Scientist: The target is a bacterial ClbS/DfsB family four-helix bundle protein.

Target sequence: MAIPQNKAELLEAINASYDRLARDLATIPEHLADEASLDGHAKGTLMSVRDLVSYLVGWNELVLKWHAGRTAGAAVDFPETGFKWSELGRLAQKFYGDYRSLAFPELLQRLGEAKARIVALVESLGDGELYGAPWYEKYALGRMIQFNTSSPYANARGRLRRWKKAKGLD

Starting minibinder: DDDDEIDYDIWDLLIEFSEYVGSSSSLSDEEIFDAIASSPIFSDGHHHHHRLTEEELERFLERIAERHR

Computed backbone of the complex, before any changes:
């Protein structure tokens, strides 16, 4: 899938990558979702499928927070207050914790809801707002949204497929 | 598909790059983001995913670090 260059391509990338991921997530037995047997985002660490989904919810909800802050004229700390771009391992750990109280089916629902909110946001904007000017540094808003959605959705699907193969679930 | 390849997102690459350069990096935080986000992997319109082996990842990180020394 090519890097999205306009609104229609961005929506297609988000929806297609989410749909593929959601189908792969739906086949995972709930009892395995808590097992720390996936390779983690930091080299040499492990995570669970629950952690992976929490990471995705975290990045999805974070882009909504960035946009809301920018729209309100507030100062926005990138990637997040208290974190530098060099500290994304720490940020991933924060995401794992942020959603820990949700049961796995509720966590999957939270991901679908966050994705739906992002799609609604993109649908409310025009090509000019998404791609017509830099939004963060030299990067357009549409590019930043893609970094928080279709890209990590594809990454997660690849991790899940490797993990399923190792578990004999494919 | 090669089972040794992973679709790296920008966040994974930033984690790996930050570990590769360590505390000896002179890059500002925004420069760290830009080093990965502007890289040929993300700027190449022919690839939707950044599928890399671990060896290819190491060579990629080395090239980025050299470009920004």
């Amino acid at each position: 899938m090519a890097i999205p260059q306009n609104k229609a391509e961005l929506l297609e990338a988000i929806n297609a990558s989410y749909d593929r991921l959601a189908r792969d997530l739906a086949t995972i037995p709930e009892h395995l979702a808590d097992e720390a047997s996936l390779d983690g985002h930091a080299k040499g660490t492990l995570m669970s499928v629950r952690d992976l989904v929490s990471y995705l919810v975290g990045w999805n909800e974070l882009v909504l927070k960035w946009h809301a802050g920018r729209t309100a004229g507030a100062a926005v700390d990138f990637p997040e207050t208290g974190f530098k771009w060099s500290e994304l391992g720490r940020l991933a750990q924060k995401f794992y914790g942020d959603y820990r109280s949700l049961a796995f089916p509720e966590l999957l629902q939270r991901l679908g809801e966050a994705k739906a909110r992002i799609v609604a946001l993109v649908e409310s904007l025009g090509d000019g707002e998404l791609y017509g000017a830099p939004w963060y540094e030299k990067y357009a808003l549409g590019r930043m949204i893609q970094f928080n959605t279709s890209s990590p959705y594809a990454n997660a699907r690849g991790r899940l497929r490797r993990w399923k193969k190792a578990k004999g679930l494919d | 598909d090669d089972d040794d390849e992973i679709d790296y997102d920008i966040w994974d690459l930033l984690i790996e790059f930050s570990e590769y350069v360590g505390s000896s990096s002179s890059l500002s935080d925004e420069e760290i983001f830009d080093a990965i986000a502007s890289s040929p992997i993300f700027s190449d319109g022919h690839h939707h995913h950044h599928r890399l082996t671990e060896e290819e990842l190491e060579r990629f990180l080395e090239r980025i670090a050299e470009r920004h020394r």

All structures and binding effects here are computed, with none tested by experiment.

What does W11→N/H48→N do to the binder in the first trial?

Colleague: Predicted binding is about unchanged, so the starting design remains the incumbent. In helix 1, W11 contacts the target's Y55, W59, W85, L88 and F147. Asparagine keeps only W59 and L88 but hydrogen-bonds to target N148, which may compensate. Loop residue 48 loses its backbone hydrogen bond to target M1.

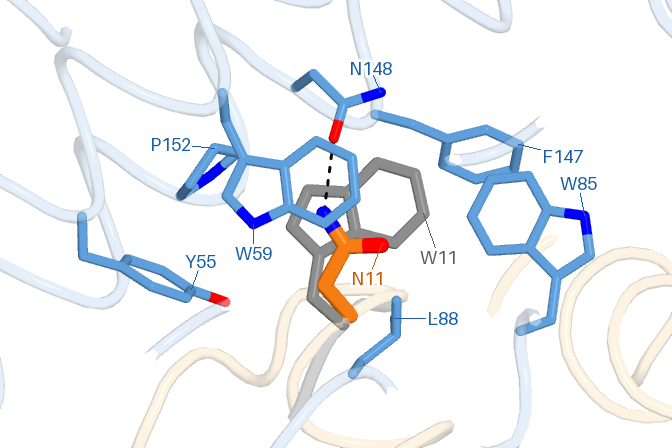
W11→N near target Y55, W59 and N148, with the old side chain gray, the new orange and target residues blue. In every panel, a dashed line is a polar contact in that particular model; the text counts only contacts that most of the models share.

Scientist: What about D29→V/F42→D?

Colleague: A large predicted loss. In helix 2, valine cannot make aspartate's hydrogen bonds to the backbone of target W85 and S86. Loop residue 42 loses its backbone bond to target R143, and the binder shifts. Either substitution could be responsible.

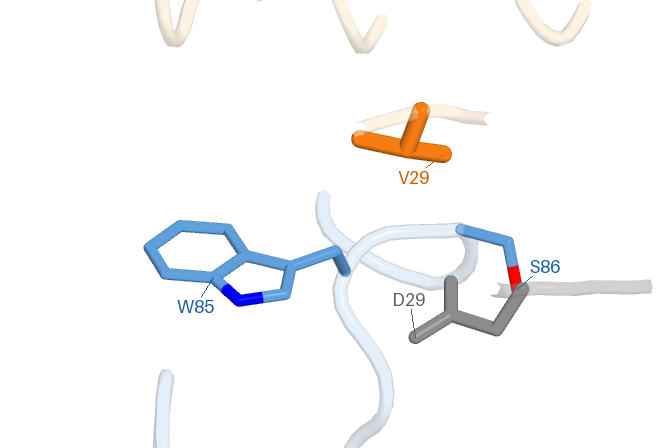
D29→V beside target W85 and S86, with the old binder overlaid on the new pose.

Scientist: And F33→W/H48→I?

Colleague: That comes out behind in the prediction. F33, in helix 2, nestles among the target's W85, Y136, Y139, M144 and F147. Tryptophan keeps those neighbors, but its bulk may disturb the fit elsewhere: binder D12 loses its hydrogen bond to target N155. Residue 48 also leaves target M1.

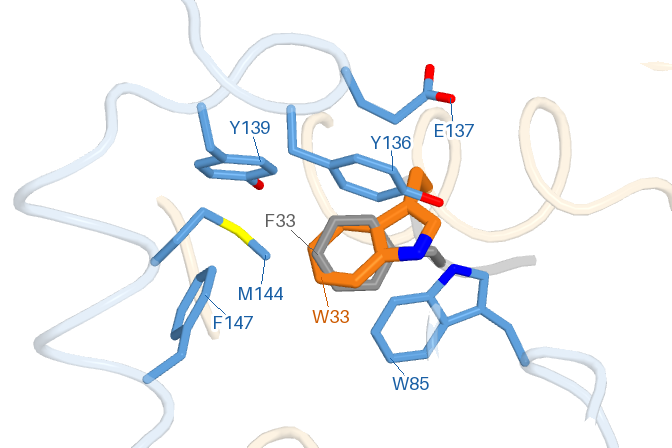
F33→W among target W85, Y136, Y139, M144 and F147.

Scientist: How does W11→Y/S18→G fare?

Colleague: It is predicted to make little difference. Tyrosine preserves much of tryptophan's aromatic packing and hydrogen-bonds to target N148 in place of the F147 backbone, plausibly an even trade. Glycine, farther along helix 1, gives up most contact with target S86.

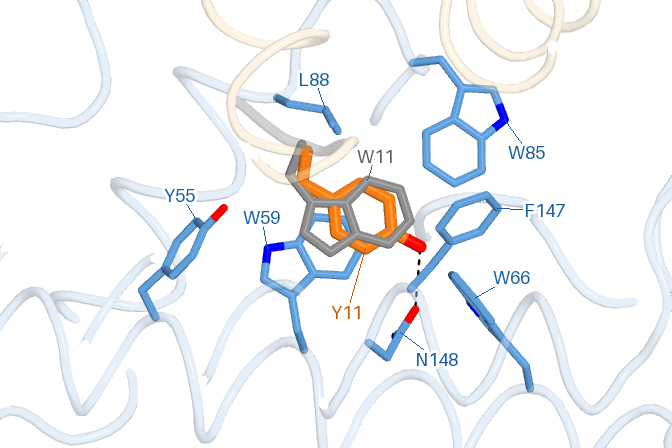
W11→Y among target W59, W85, F147 and N148.

Scientist: Next is I15→M/S38→E.

Colleague: The prediction stays level. In helix 1, methionine keeps target L88 and exchanges G89 for H41 and Y55. In helix 2, residue 38 swaps its backbone bond to target Y139 for a salt bridge to K138. Binder D34 loses its own bridge to that lysine, so the changes may cancel.

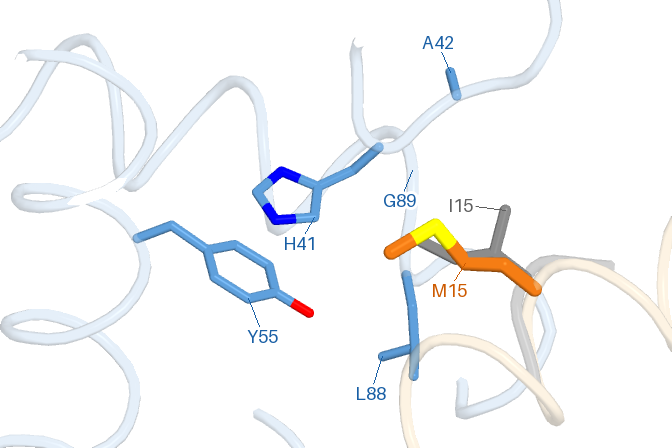
I15→M near target H41, Y55, L88 and G89.

Scientist: What happens with L14→P/D29→L?

Colleague: It is expected to hurt badly. L14 rests against target W85 and L88, whereas proline only grazes L88 and probably distorts helix 1. L29 loses the hydrogen bonds to the target's W85 and S86 backbone, settling toward Y136, Y139 and M144 as the binder moves.

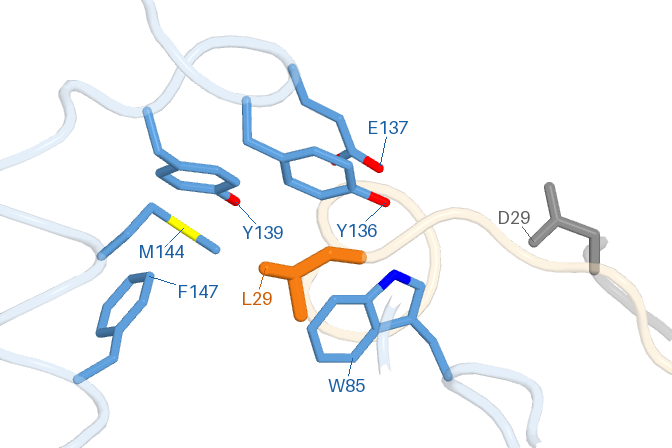
D29→L near target W85, Y136, Y139 and M144, with the old binder overlaid on the new pose.

Scientist: And S38→I/G45→M?

Colleague: This pair is predicted to weaken binding sharply. Residue 38 loses its backbone bond to target Y139, neither new residue holds a lasting contact, and the binder repositions. Branched isoleucine may suit the helix poorly, or the loop may need glycine's flexibility.

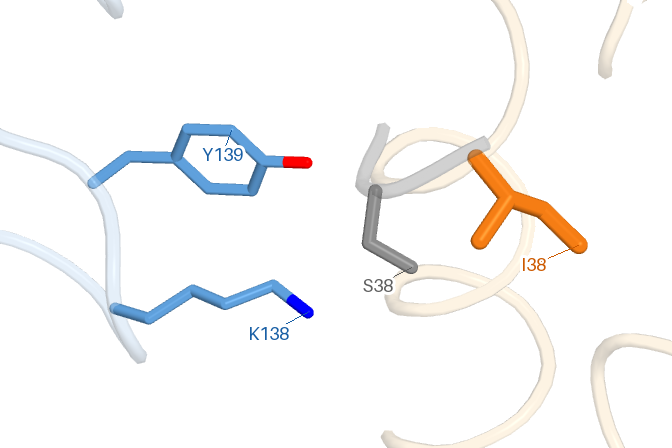
S38→I beside target K138 and Y139.

Scientist: What of D12→H/A37→M?

Colleague: It falls far behind in the prediction. D12, in helix 1, forms a salt bridge with target R159 and a hydrogen bond with N155. Histidine hydrogen-bonds to target H41 and R159 but lacks the negative charge. In helix 2, methionine retains alanine's contacts with target Y139 and F147, yet binder F33 loses F147, suggesting crowding.

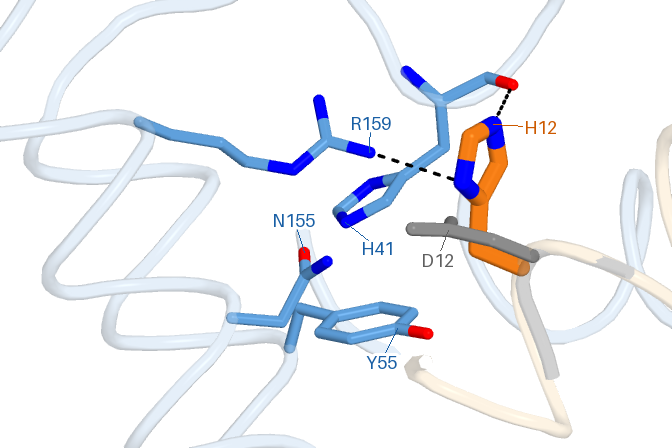
D12→H near target H41, N155 and R159.

Scientist: How about L14→Q/I64→L?

Colleague: A predicted loss, which the contacts alone don't explain. Glutamine still meets target W85 and L88, and residue 64, in helix 3, stays off the interface. A polar amide may suit that hydrophobic patch less well.

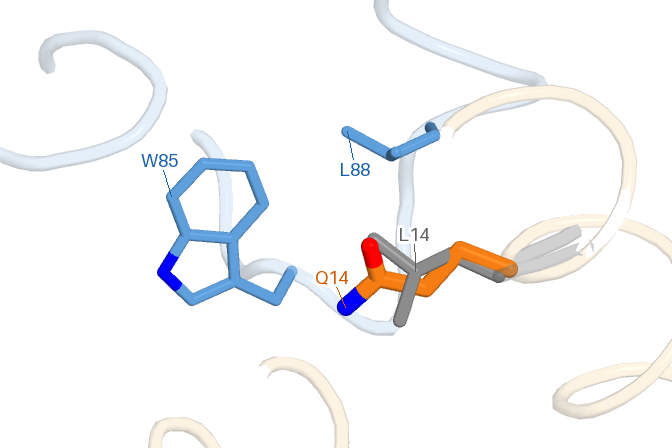
L14→Q beside target W85 and L88.

Scientist: What does W11→N/I32→F give?

Colleague: A predicted gain, making it the new incumbent. N11 again hydrogen-bonds to target N148. In helix 2, I32 only brushed target S86, while phenylalanine lies against both W85 and S86. Since the earlier pair containing N11 was neutral, the ring is the likelier contributor, though it is never tried alone.

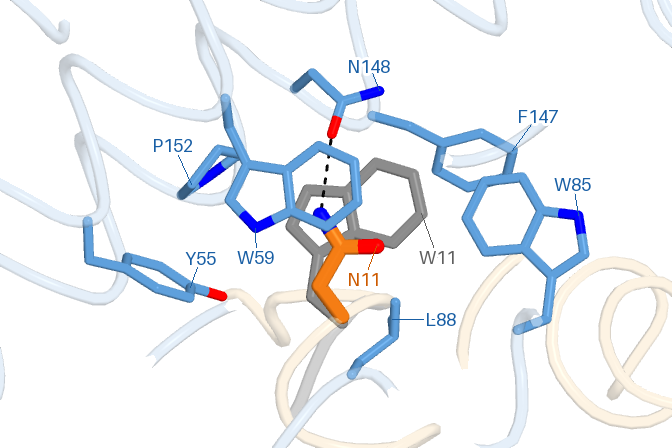
W11→N among target W59, L88, F147 and N148.

Scientist: On that background, what about E5→L/E16→N?

Colleague: No appreciable change is expected. Loop residue L5 merely skims target R162. In helix 1, E16 had little contact, and asparagine adds hydrogen bonds to the backbone of target H41 and K43. These may only replace bonds to water.

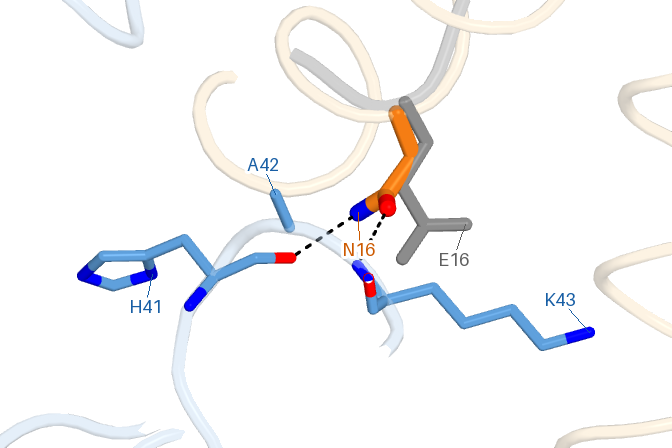
E16→N beside target H41, A42 and K43.

Scientist: And D7→L/R51→W?

Colleague: These loop substitutions roughly tie with the incumbent in the prediction. Residue 7 keeps its backbone bond to target N155 and adds contact with M1. Tryptophan removes a positive charge near target R162 but finds little to rest against.

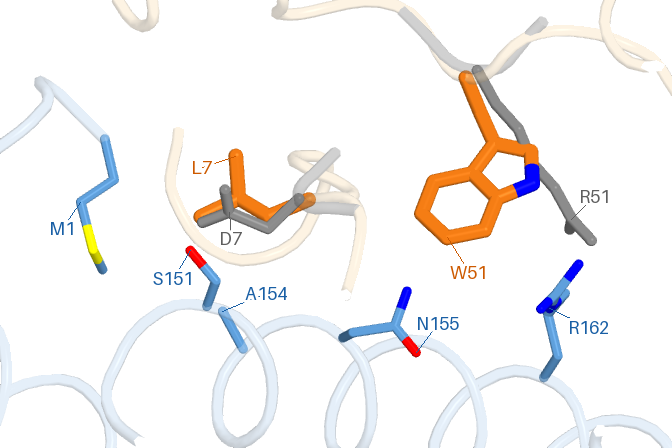
D7→L/R51→W near target M1, A154, N155 and R162.

Scientist: Where does D9→V/D12→A land?

Colleague: Far behind in the prediction, with no reliable placement of the binder. In the incumbent, loop residue D9 hydrogen-bonds to target Y55, while D12 engages target H41 and R159. Nonpolar side chains cannot make those bonds, suggesting that one or both aspartates anchor the interface.

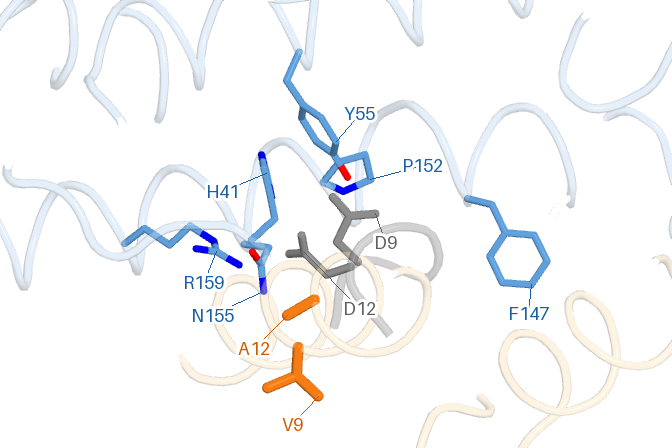
D9→V/D12→A near target H41, Y55 and R159, with the variant overlaid on the earlier pose.

Scientist: What about D1→T/D7→W?

Colleague: Predicted binding holds steady. The binder's N-terminal residue loses a salt bridge to target R20, while W7 keeps the bond to target N155. That bond uses the binder's backbone, which may explain why such different side chains are tolerated.

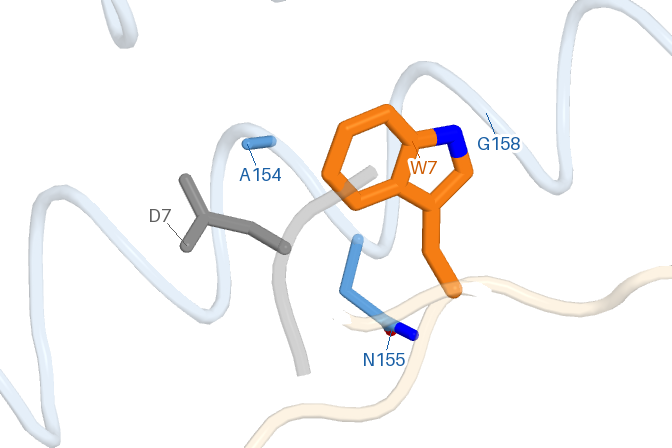
D7→W near target A154 and N155, with the old binder overlaid on the new pose.

Scientist: And E16→D/F33→V?

Colleague: That is expected to hurt. Residue 16 remains marginal, but valine reaches only target W85, losing Y136, Y139, M144 and F147. An underfilled hydrophobic pocket is the likely reason.

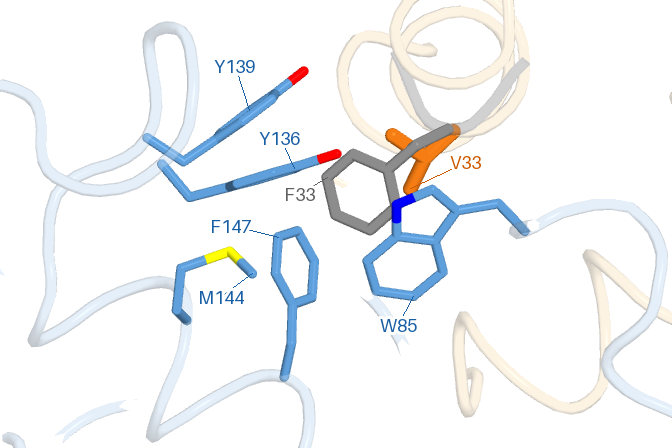
F33→V among target W85, Y136, Y139, M144 and F147.

Scientist: How does D12→E/E16→R do?

Colleague: It is predicted to strengthen binding and becomes the incumbent. Glutamate keeps the salt bridge to target R159 and adds a hydrogen bond to N155, while its backbone bonds to Y55. Arginine lies along target K43. Longer reach with the charge preserved may help at 12, but the two contributions cannot be separated.

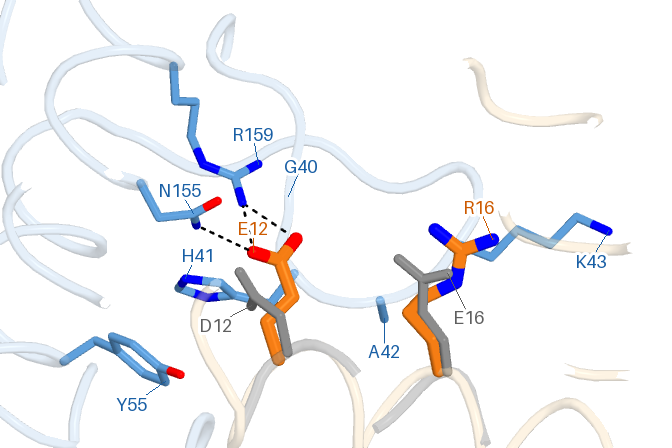
D12→E/E16→R near target H41, K43, Y55, N155 and R159.

Scientist: Which design is best overall?

Colleague: The one carrying W11→N/D12→E/E16→R/I32→F, a large predicted gain over the start.

Final sequence: DDDDEIDYDINELLIRFSEYVGSSSSLSDEEFFDAIASSPIFSDGHHHHHRLTEEELERFLERIAERHR

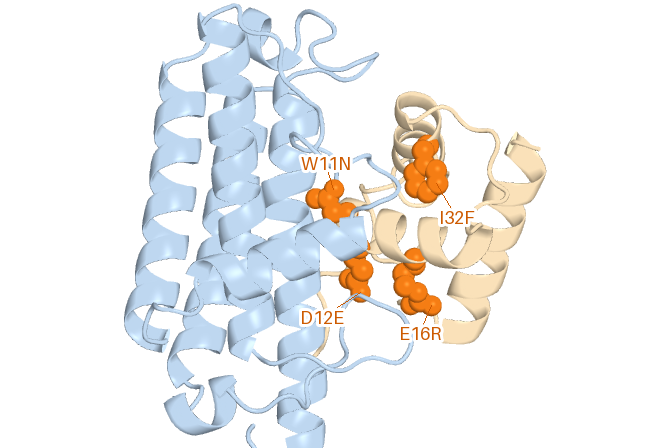
The final complex, with the target pale blue, the binder pale orange and substituted side chains as orange spheres.

Scientist: So what does this target want from a binder?

Colleague: The predictions favor hydrophobic cover around target W85, L88 and F147: leucine at binder position 14, phenylalanines at 32 and 33, and a small residue at 37. They also favor polar anchors, with binder D9 at target Y55, an acid at 12 facing target R159, and binder D29 at the target's W85 backbone. The preferred design pairs E12 with R16, and keeps S38 and F42, whose backbones bond to target Y139 and R143. Binder positions 7 and 11 appear tolerant.

Because substitutions come in pairs, these preferences are inferences. The predictions argue against stripping the acidic anchors, putting proline or a polar residue at 14, and making 33 either larger or smaller.